# Designing a minibinder against a Thiolapillus NUDIX protein

The target is a NUDIX domain-containing protein from Thiolapillus sp., and the sequence used here may represent just one domain of it.

Target sequence: MSTEYVVGFLFSEDLEWVALIRKARPEWQAGLLNGIGGHIENTDESPLHAMRREFKEEAGVYVEDWQHYARLSENGQFTVDFFYASGDLGELRTTTDESIVVIGVNTLDTYKIVENVSWLVPLAVDCLVDGRPGFAEITYPSKNNVLPNPVSSDLTEKIGEVLNNVASSSAASHGERSEGW

Starting binder, 66 residues: MRYPKELAKKLKEKLGRKYYLSAYNFLEYVAEETTDEELKKKIEETMEEIKKALGVEKIKFYYRRR

In silico complex, binder last:
């Protein structure tokens, strides 16, 4: 049976800050920061209702207007629905043994965070700023909860080279386009 | 603005593991729009490397009107 979760990131209105939670469980997350959330319960009417409930329970403030922007799944194991919202972070409070932590979006990499938070938070910011993408569906391999490969410094450099080629190339242009990318 | 050159520069300035998914999203868009087959092939190869680095099997984006 697949286990279903919600996770939410509440940003300050200027998008400089994000509320996270210092995990105590499960063991593989212990001591890491994650978004605020939990299990979807049978009594929740939808993932959105679960997100509202979990955030209130864990951070002490009711937030209604969550935007569903991503779903991560591993076949037959789990599904996590990700949400973002923006608002005032000043009234959040720790309500459990998992403390609420407000940190700078631009300094995420200086904290011990759950691996996918490192790229899900920037994606949420893209959605908030540009309205694009609207939704990301991401599938993990189904075997053995395979961990991400270590980041190679070569890959970042290779991506940069490709981006340079795009920036210098006219092939990506279709004449004057004023929308989107 | 709105065309790939300026966005490519902005992504390069921010580039690091935390922006790999954003880079993937942008590269996918360029690959669909470009008529340069050499560039397209290099983009698609790079997109596969990004998926491996993130430990994911599949990434699909949906775009919504606001």
């Amino acid at each position: 049976m697949s286990t279903e979760y919600v996770v939410g990131f509440l940003f300050s209105e200027d998008l400089e800050w994000v509320a996270l939670i210092r995990k105590a469980r499960p063991e593989w997350q212990a001591g890491l920061l994650n978004g605020i959330g939990g299990h979807i319960e049978n009594t929740d009417e939808s993932p959105l209702h679960a997100m509202r409930r979990e955030f209130k329970e864990e951070a002490g403030v009711y937030v209604e207007d969550w935007q569903h922007y991503a779903r991560l799944s591993e076949n037959g194991q789990f599904t996590v629905d990700f949400f973002y919202a923006s608002g005032d972070l000043g009234e959040l409070r720790t309500t459990t043994d998992e403390s609420i932590v407000v940190i700078g979006v631009n300094t995420l990499d200086t904290y011990k965070i759950v691996e996918n938070v490192s790229w899900l938070v920037p994606l949420a910011v893209d959605c908030l700023v540009d309205g694009r993408p609207g939704f990301a569906e991401i599938t993990y391999p189904s075997k053995n909860n395979v961990l991400p490969n270590p980041v190679s410094s070569d890959l970042t450099e290779k991506i940069g080279e490709v981006l340079n080629n795009v920036a210098s190339s006219s092939a990506a242009s279709h004449g004057e386009r004023s929308e989107g990318w | 603005m709105r065309y790939p050159k300026e966005l490519a520069k902005k992504l390069k300035e921010k580039l690091g593991r935390k922006y790999y998914l954003s880079a993937y999203n942008f590269l996918e868009y360029v690959a669909e729009e470009t008529t340069d087959e050499e560039l397209k092939k290099k983009i698609e190869e790079t997109m596969e490397e990004i998926k491996k680095a993130l430990g994911v099997e599949k990434i699909k984006f949906y775009y919504r009107r606001r």

The site combines helical surfaces around target W119 and from L155 to A167 with a strand running from G134 to T139. The binder's three helices cover the helical part, while its single strand pairs with the target's through backbone hydrogen bonds.

All structures and binding effects described here are computed, not observed. Each mutant is made from, and compared with, the best design so far, called the template. Edit positions always refer to the binder.

## 1. K to S at position 18

With K to S at position 18, the mutant is predicted to bind more tightly. The lysine in this binder loop rests against target S118, whereas the serine hydrogen-bonds to that residue's backbone. The new bond may help, as may shedding a long, flexible, charged side chain. This mutant becomes the template.

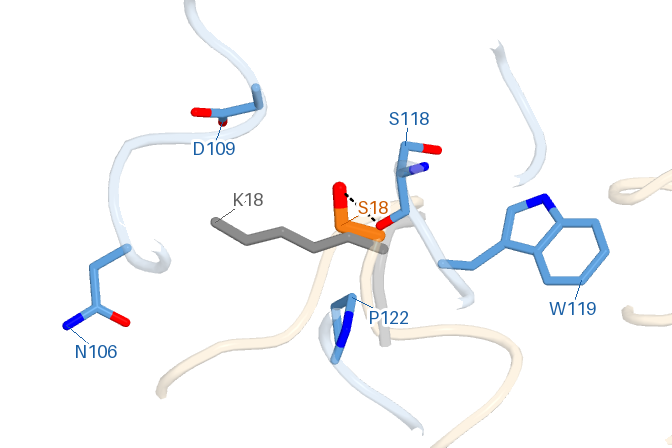
K to S at position 18 near target N106, D109, S118, W119 and P122, with the old side chain gray, the new one orange and target residues blue. Only one of the repeated predictions is pictured each time, with dashes for its possible hydrogen bonds; some don't hold up in repeat predictions, and the text doesn't count them.

## 2. I to A at position 43

Changing I to A at position 43 gives a poorer predicted binder. The isoleucine, in the third helix, only grazes target V162 and V166, and alanine makes no lasting contact. Elsewhere, some helix contacts appear, but binder V56 loses target W119 and binder I59 loses target I138. The isoleucine's bulk may help hold the binder in shape, and it stays.

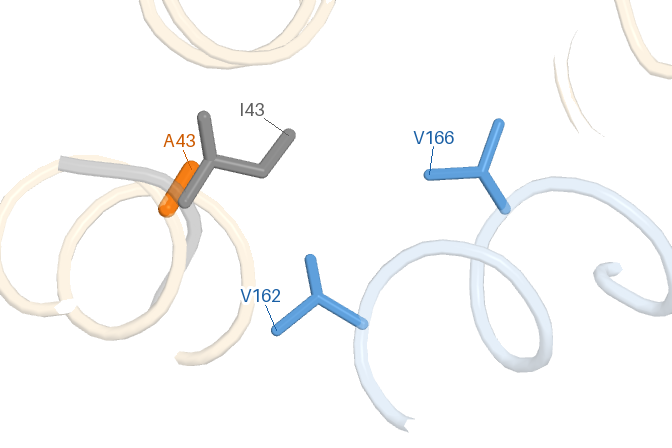
I to A at position 43, with target V162 and V166.

## 3. S to N at position 22

The edit S to N at position 22 leaves the ranking about the same. Both side chains hydrogen-bond from the second helix to target D126, so either small polar residue seems able to serve this carboxylate. The template keeps its serine.

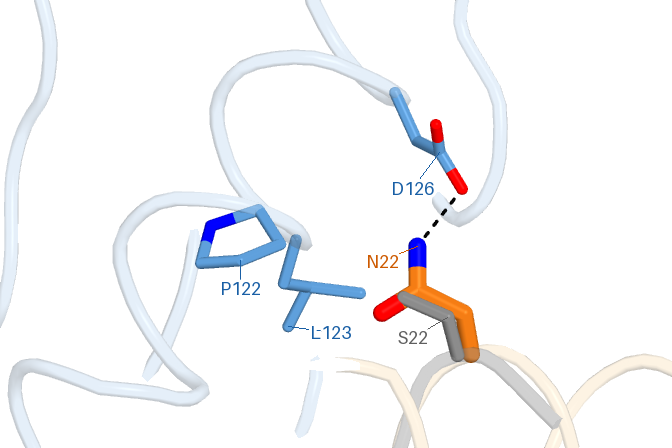
S to N at position 22, beside target P122, L123 and D126.

## 4. K to Q at position 42

A mutant with K to Q at position 42 is predicted to bind about as tightly as the template. Glutamine preserves the third helix's contact with target V162, and its amide adds a hydrogen bond to target N165. That bond brings no evident benefit here, and the template is unchanged.

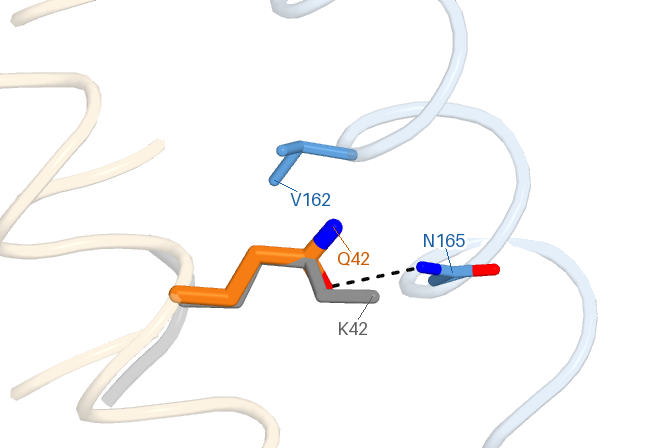
K to Q at position 42, with target V162 and N165.

## 5. K to Q at position 52

K to Q at position 52 makes little difference to predicted binding. Near the end of the third helix, the lysine has a hydrogen bond involving backbone with target N149, while glutamine merely brushes target L147. The bond appears dispensable, but the edit offers no gain and is not kept.

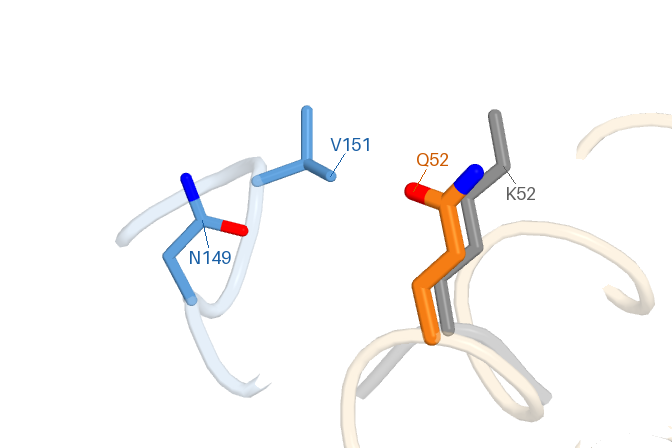
K to Q at position 52, near target N149 and V151.

## 6. G to A at position 55 and Y to F at position 63

Combining G to A at position 55 with Y to F at position 63 yields a mutant that ranks lower. Position 55, in the loop before the binder's strand, makes only glancing contacts either way. Just past the strand, binder Y63 lies against target R132 and P133, but phenylalanine, lacking the hydroxyl, only skims target P133 and G134. Binder N25 and F61 also lose target P133. This comparison cannot divide the blame, and both edits are dropped.

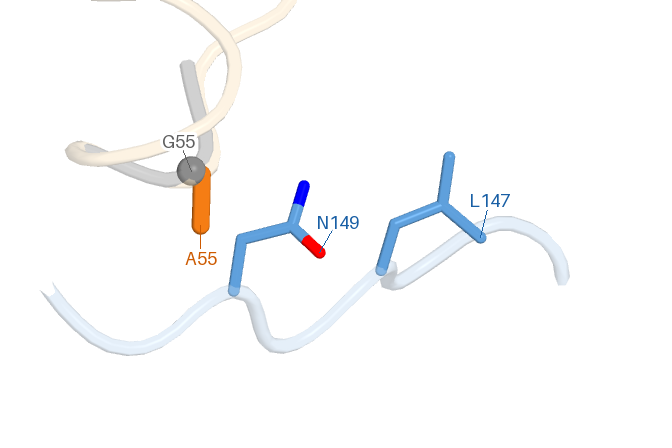
G to A at position 55, with target L147 and N149.

## 7. E to D at position 33

After E to D at position 33, the mutant ranks level with the template. Neither residue at this second-helix position engages the target persistently, so shortening the side chain while keeping its charge plausibly matters little. Glutamate remains.

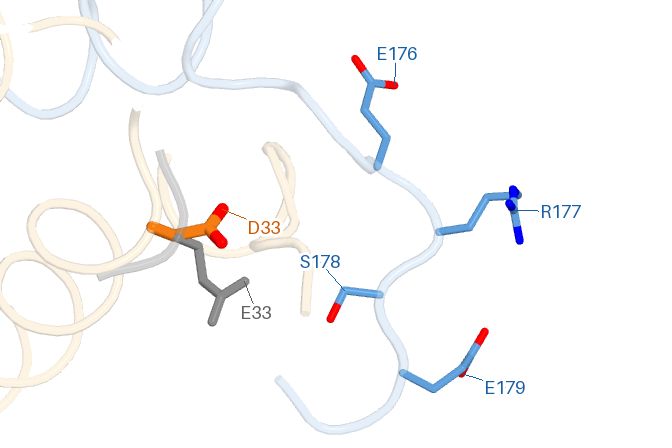
E to D at position 33, with target E176, R177, S178 and E179.

## 8. N to F at position 25

The mutant carrying N to F at position 25 is predicted to bind more weakly. Asparagine in the second helix meets target P133, while the larger ring reaches target L123 and A136. Binder F61 and R64 gain contacts, but binder L21 loses target L123, and binder A8 and V56 lose hydrophobic partners too. The ring may displace existing packing more than it adds to it. The edit is discarded.

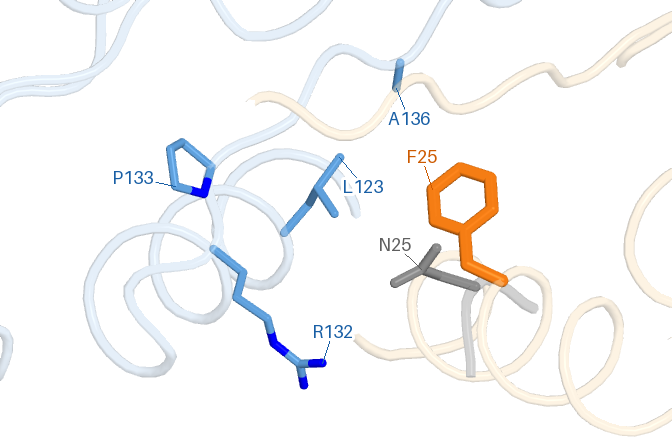
N to F at position 25, among target L123, R132, P133 and A136.

## 9. A to G at position 8 and I to L at position 59

Together, A to G at position 8 and I to L at position 59 make a poorer predicted binder. Binder A8 in the first helix sits against target L163, and binder I59 in the strand against target I138. Both replacements retain only faint contact, and the first helix also loses contacts through K5, L11 and K12. Glycine tends to destabilize helices, and leucine favors strands less than isoleucine does, so either could be responsible. Neither is kept.

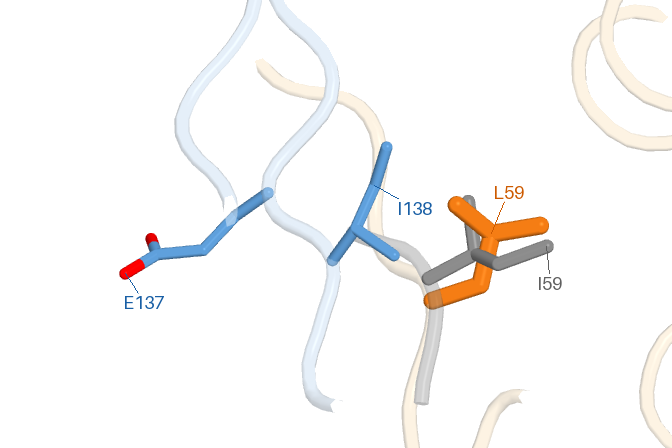
I to L at position 59, opposite target E137 and I138.

## 10. S to L at position 18

With S to L at position 18, predicted binding is essentially unchanged. Leucine trades the hydrogen bond to the backbone of target S118 for packing against target L108 and S118. Since two quite different uncharged residues do similarly well, the earlier gain may owe more to removing lysine than to that particular bond. The template retains serine.

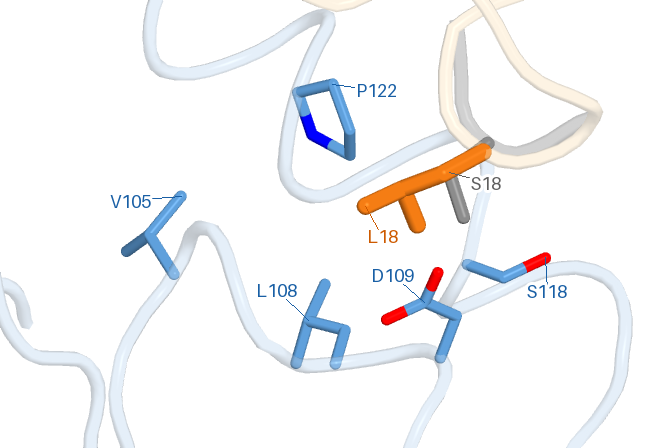
S to L at position 18, with target V105, L108, D109, S118 and P122.

## 11. I to A at position 59

I to A at position 59 lowers the ranking. Alanine scarcely reaches target I138, where isoleucine fits closely. Binder L21 picks up that partner but loses target L123, and binder N25 and E49 lose contacts as well. As with leucine, the result suggests that isoleucine's β-branched shape suits this strand position, and it stays.

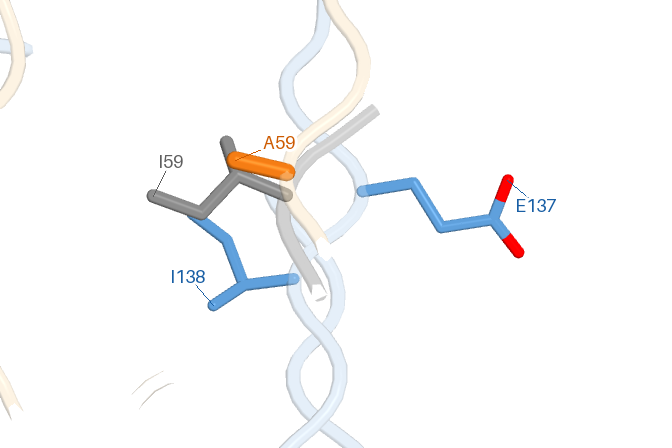
I to A at position 59, opposite target E137 and I138.

## 12. T to E at position 35 and K to Q at position 42

Pairing T to E at position 35 with K to Q at position 42 produces a better predicted binder. Glutamine again touches target V162 and hydrogen-bonds to target N165, and binder L7 gains contact with target W181. Because the glutamine alone is neutral, the gain seems to need the glutamate, by itself or in combination. The contacts do not show why: threonine in this loop just grazes target E176, and glutamate has no stable target partner. Both edits enter the template.

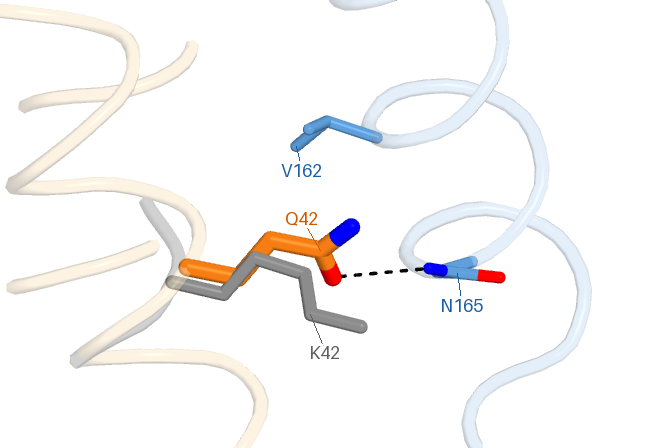
K to Q at position 42, beside target V162 and N165.

## 13. G to A at position 55

On its own, G to A at position 55 is predicted to weaken binding. Glycine lightly touches target Y140, P141 and N149. Alanine settles against target L147, while binder L7 loses target W181. The turn from helix to strand may need backbone angles that glycine adopts more easily, which could also contribute to the result for mutant 6. Glycine is retained.

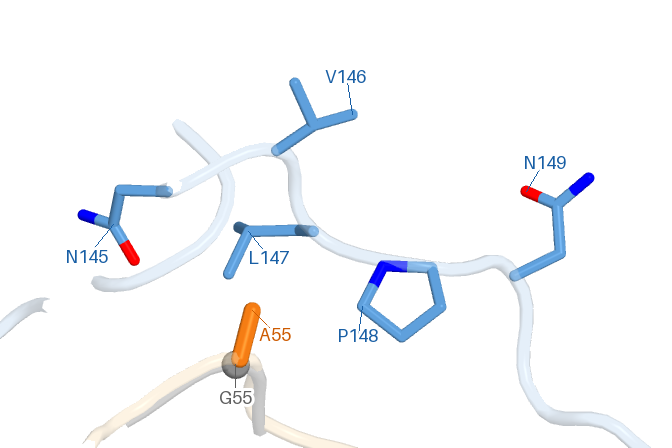
G to A at position 55, alongside the target segment from N145 to N149.

## 14. G to R at position 16 and L to A at position 39

The mutant with G to R at position 16 and L to A at position 39 ranks about the same as the template. Glycine, in the loop after the first helix, hardly meets target T156, whereas arginine forms a salt bridge with target D109 and a hydrogen bond to the backbone of target N106. In the third helix, alanine gives up leucine's packing against target N165 and V166. A gain and a loss may cancel, or both effects may be small. Neither edit is carried forward.

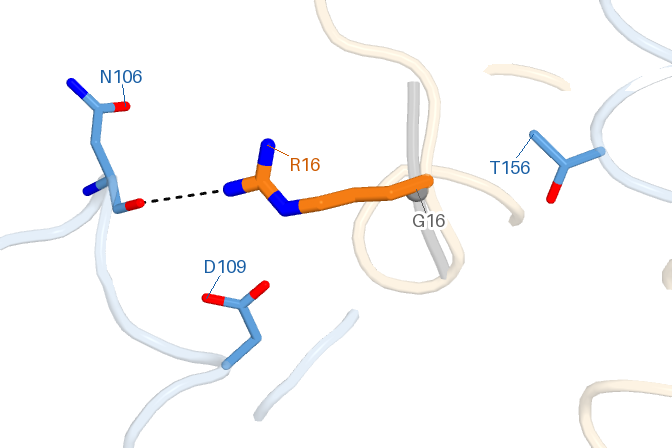
G to R at position 16, with target N106, D109 and T156.

## 15. R to K at position 64

Substituting R to K at position 64 has no clear effect on predicted binding. Arginine in the binder's tail lies against target G134, and lysine keeps the charge without holding that contact. This peripheral contact appears to contribute little, and the template stays as it is.

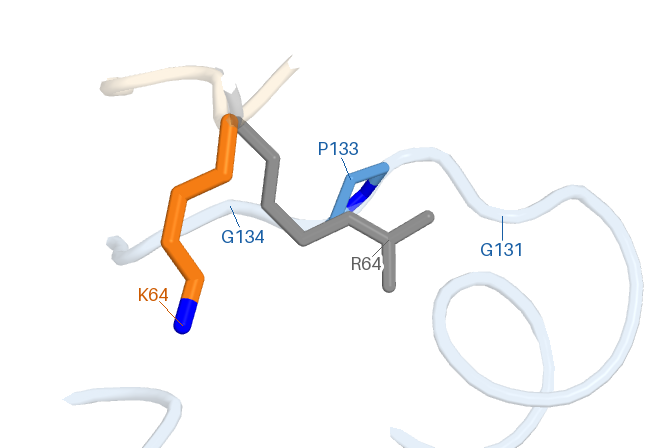
R to K at position 64, near target G131, P133 and G134.

## 16. G to N at position 16

With G to N at position 16, the mutant is predicted to bind far more tightly. Asparagine hydrogen-bonds to target D109, which glycine does not reach. In the first helix, binder K9 gains contact with target A167 and binder K12 with target L163. Asparagine tolerates many of the backbone shapes glycine favors, so it may preserve the loop while adding a polar anchor. Arginine also reaches D109 without a net gain, though its accompanying edit clouds that comparison. This mutant becomes the template.

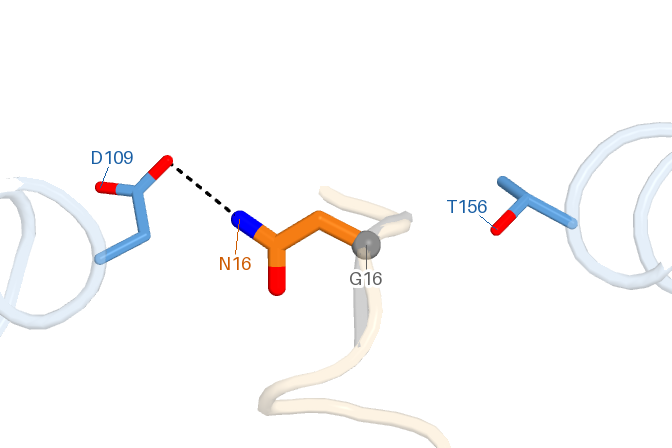
G to N at position 16, with target D109 and T156.

## 17. L to I at position 54 and Y to W at position 63

Making both L to I at position 54 and Y to W at position 63 gives a far poorer predicted binder. At the end of the third helix, isoleucine maintains leucine's contact with target W119. Tryptophan, however, lies against target G134 in place of R132 and P133. Binder F61 loses target P133, and binder Y62 loses its backbone pairing with target G134. This suggests that the larger ring disturbs the strand's end, although isoleucine, less suited to helices, may share the blame. Both edits are dropped.

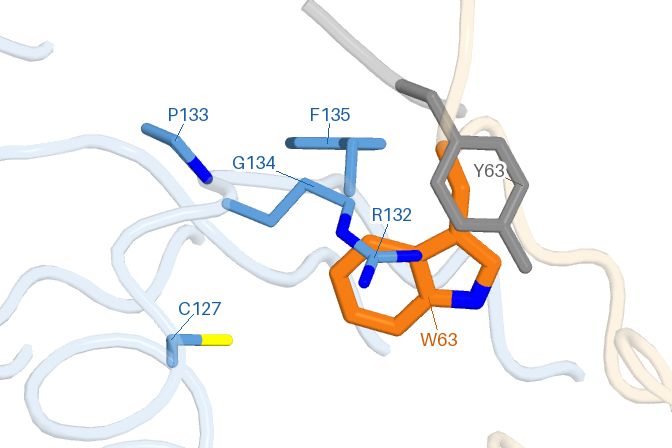
Y to W at position 63, with target C127, R132, P133, G134 and F135.

## 18. L to M at position 15 and R to W at position 65

A mutant combining L to M at position 15 and R to W at position 65 ranks lower. Methionine preserves the loop's contacts with target T156 and I159, and neither tail residue at position 65 has a consistent target partner. Farther away, binder L7 and F26 lose target W181, and binder F61 loses target P133. The edited residues' own contacts do not explain the decline, and neither edit is kept.

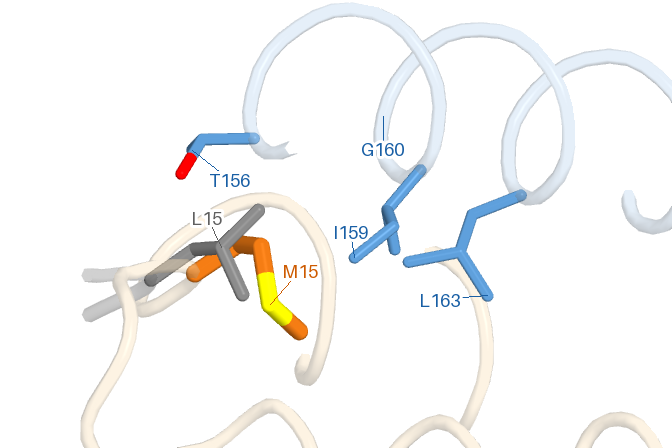
L to M at position 15, facing target T156, I159, G160 and L163.

## The best design

The best design is mutant 16, which ranks far above the start and has a confidently predicted interface. It carries G to N at position 16, K to S at position 18, T to E at position 35 and K to Q at position 42.

Final sequence: MRYPKELAKKLKEKLNRSYYLSAYNFLEYVAEETEDEELKKQIEETMEEIKKALGVEKIKFYYRRR

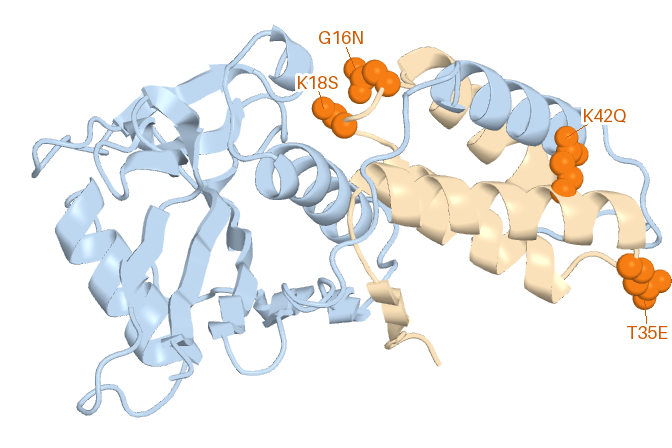
The whole final complex, with the target pale blue, the binder pale orange and side chains that differ from the start shown as orange spheres.

## What this target wants from a binder

The predictions favor broad nonpolar coverage of the target's helices. Binder A8, L11, L15, Y20, F26, V30 and I50 cover target I159, L163 and V166, while binder L21, L54 and V56 meet target W119. Most of these positions are untested, so their role is inferred from the modelled contacts. The binder's strand pairs with target G134 to T139, and isoleucine is preferred at binder position 59, against target I138.

Polar partners suit the target's acidic residues: asparagine at binder position 16 for D109, associated with the largest predicted gain, arginine at 17 for E115, and serine or asparagine at 22 for D126. At binder position 18, uncharged serine or leucine is favored over lysine, even though the serine's hydrogen bond is not evident in the final model. Binder E35 and Q42 are favored as a pair.

The predictions argue against trimming binder I43 or I59 to alanine, putting alanine in place of G55, or placing phenylalanine at position 25. Binder Y63 is also best left against target R132 and P133, though its replacements appear only alongside other edits. An added contact is no guarantee of tighter predicted binding, especially when existing packing or strand pairing is lost with it.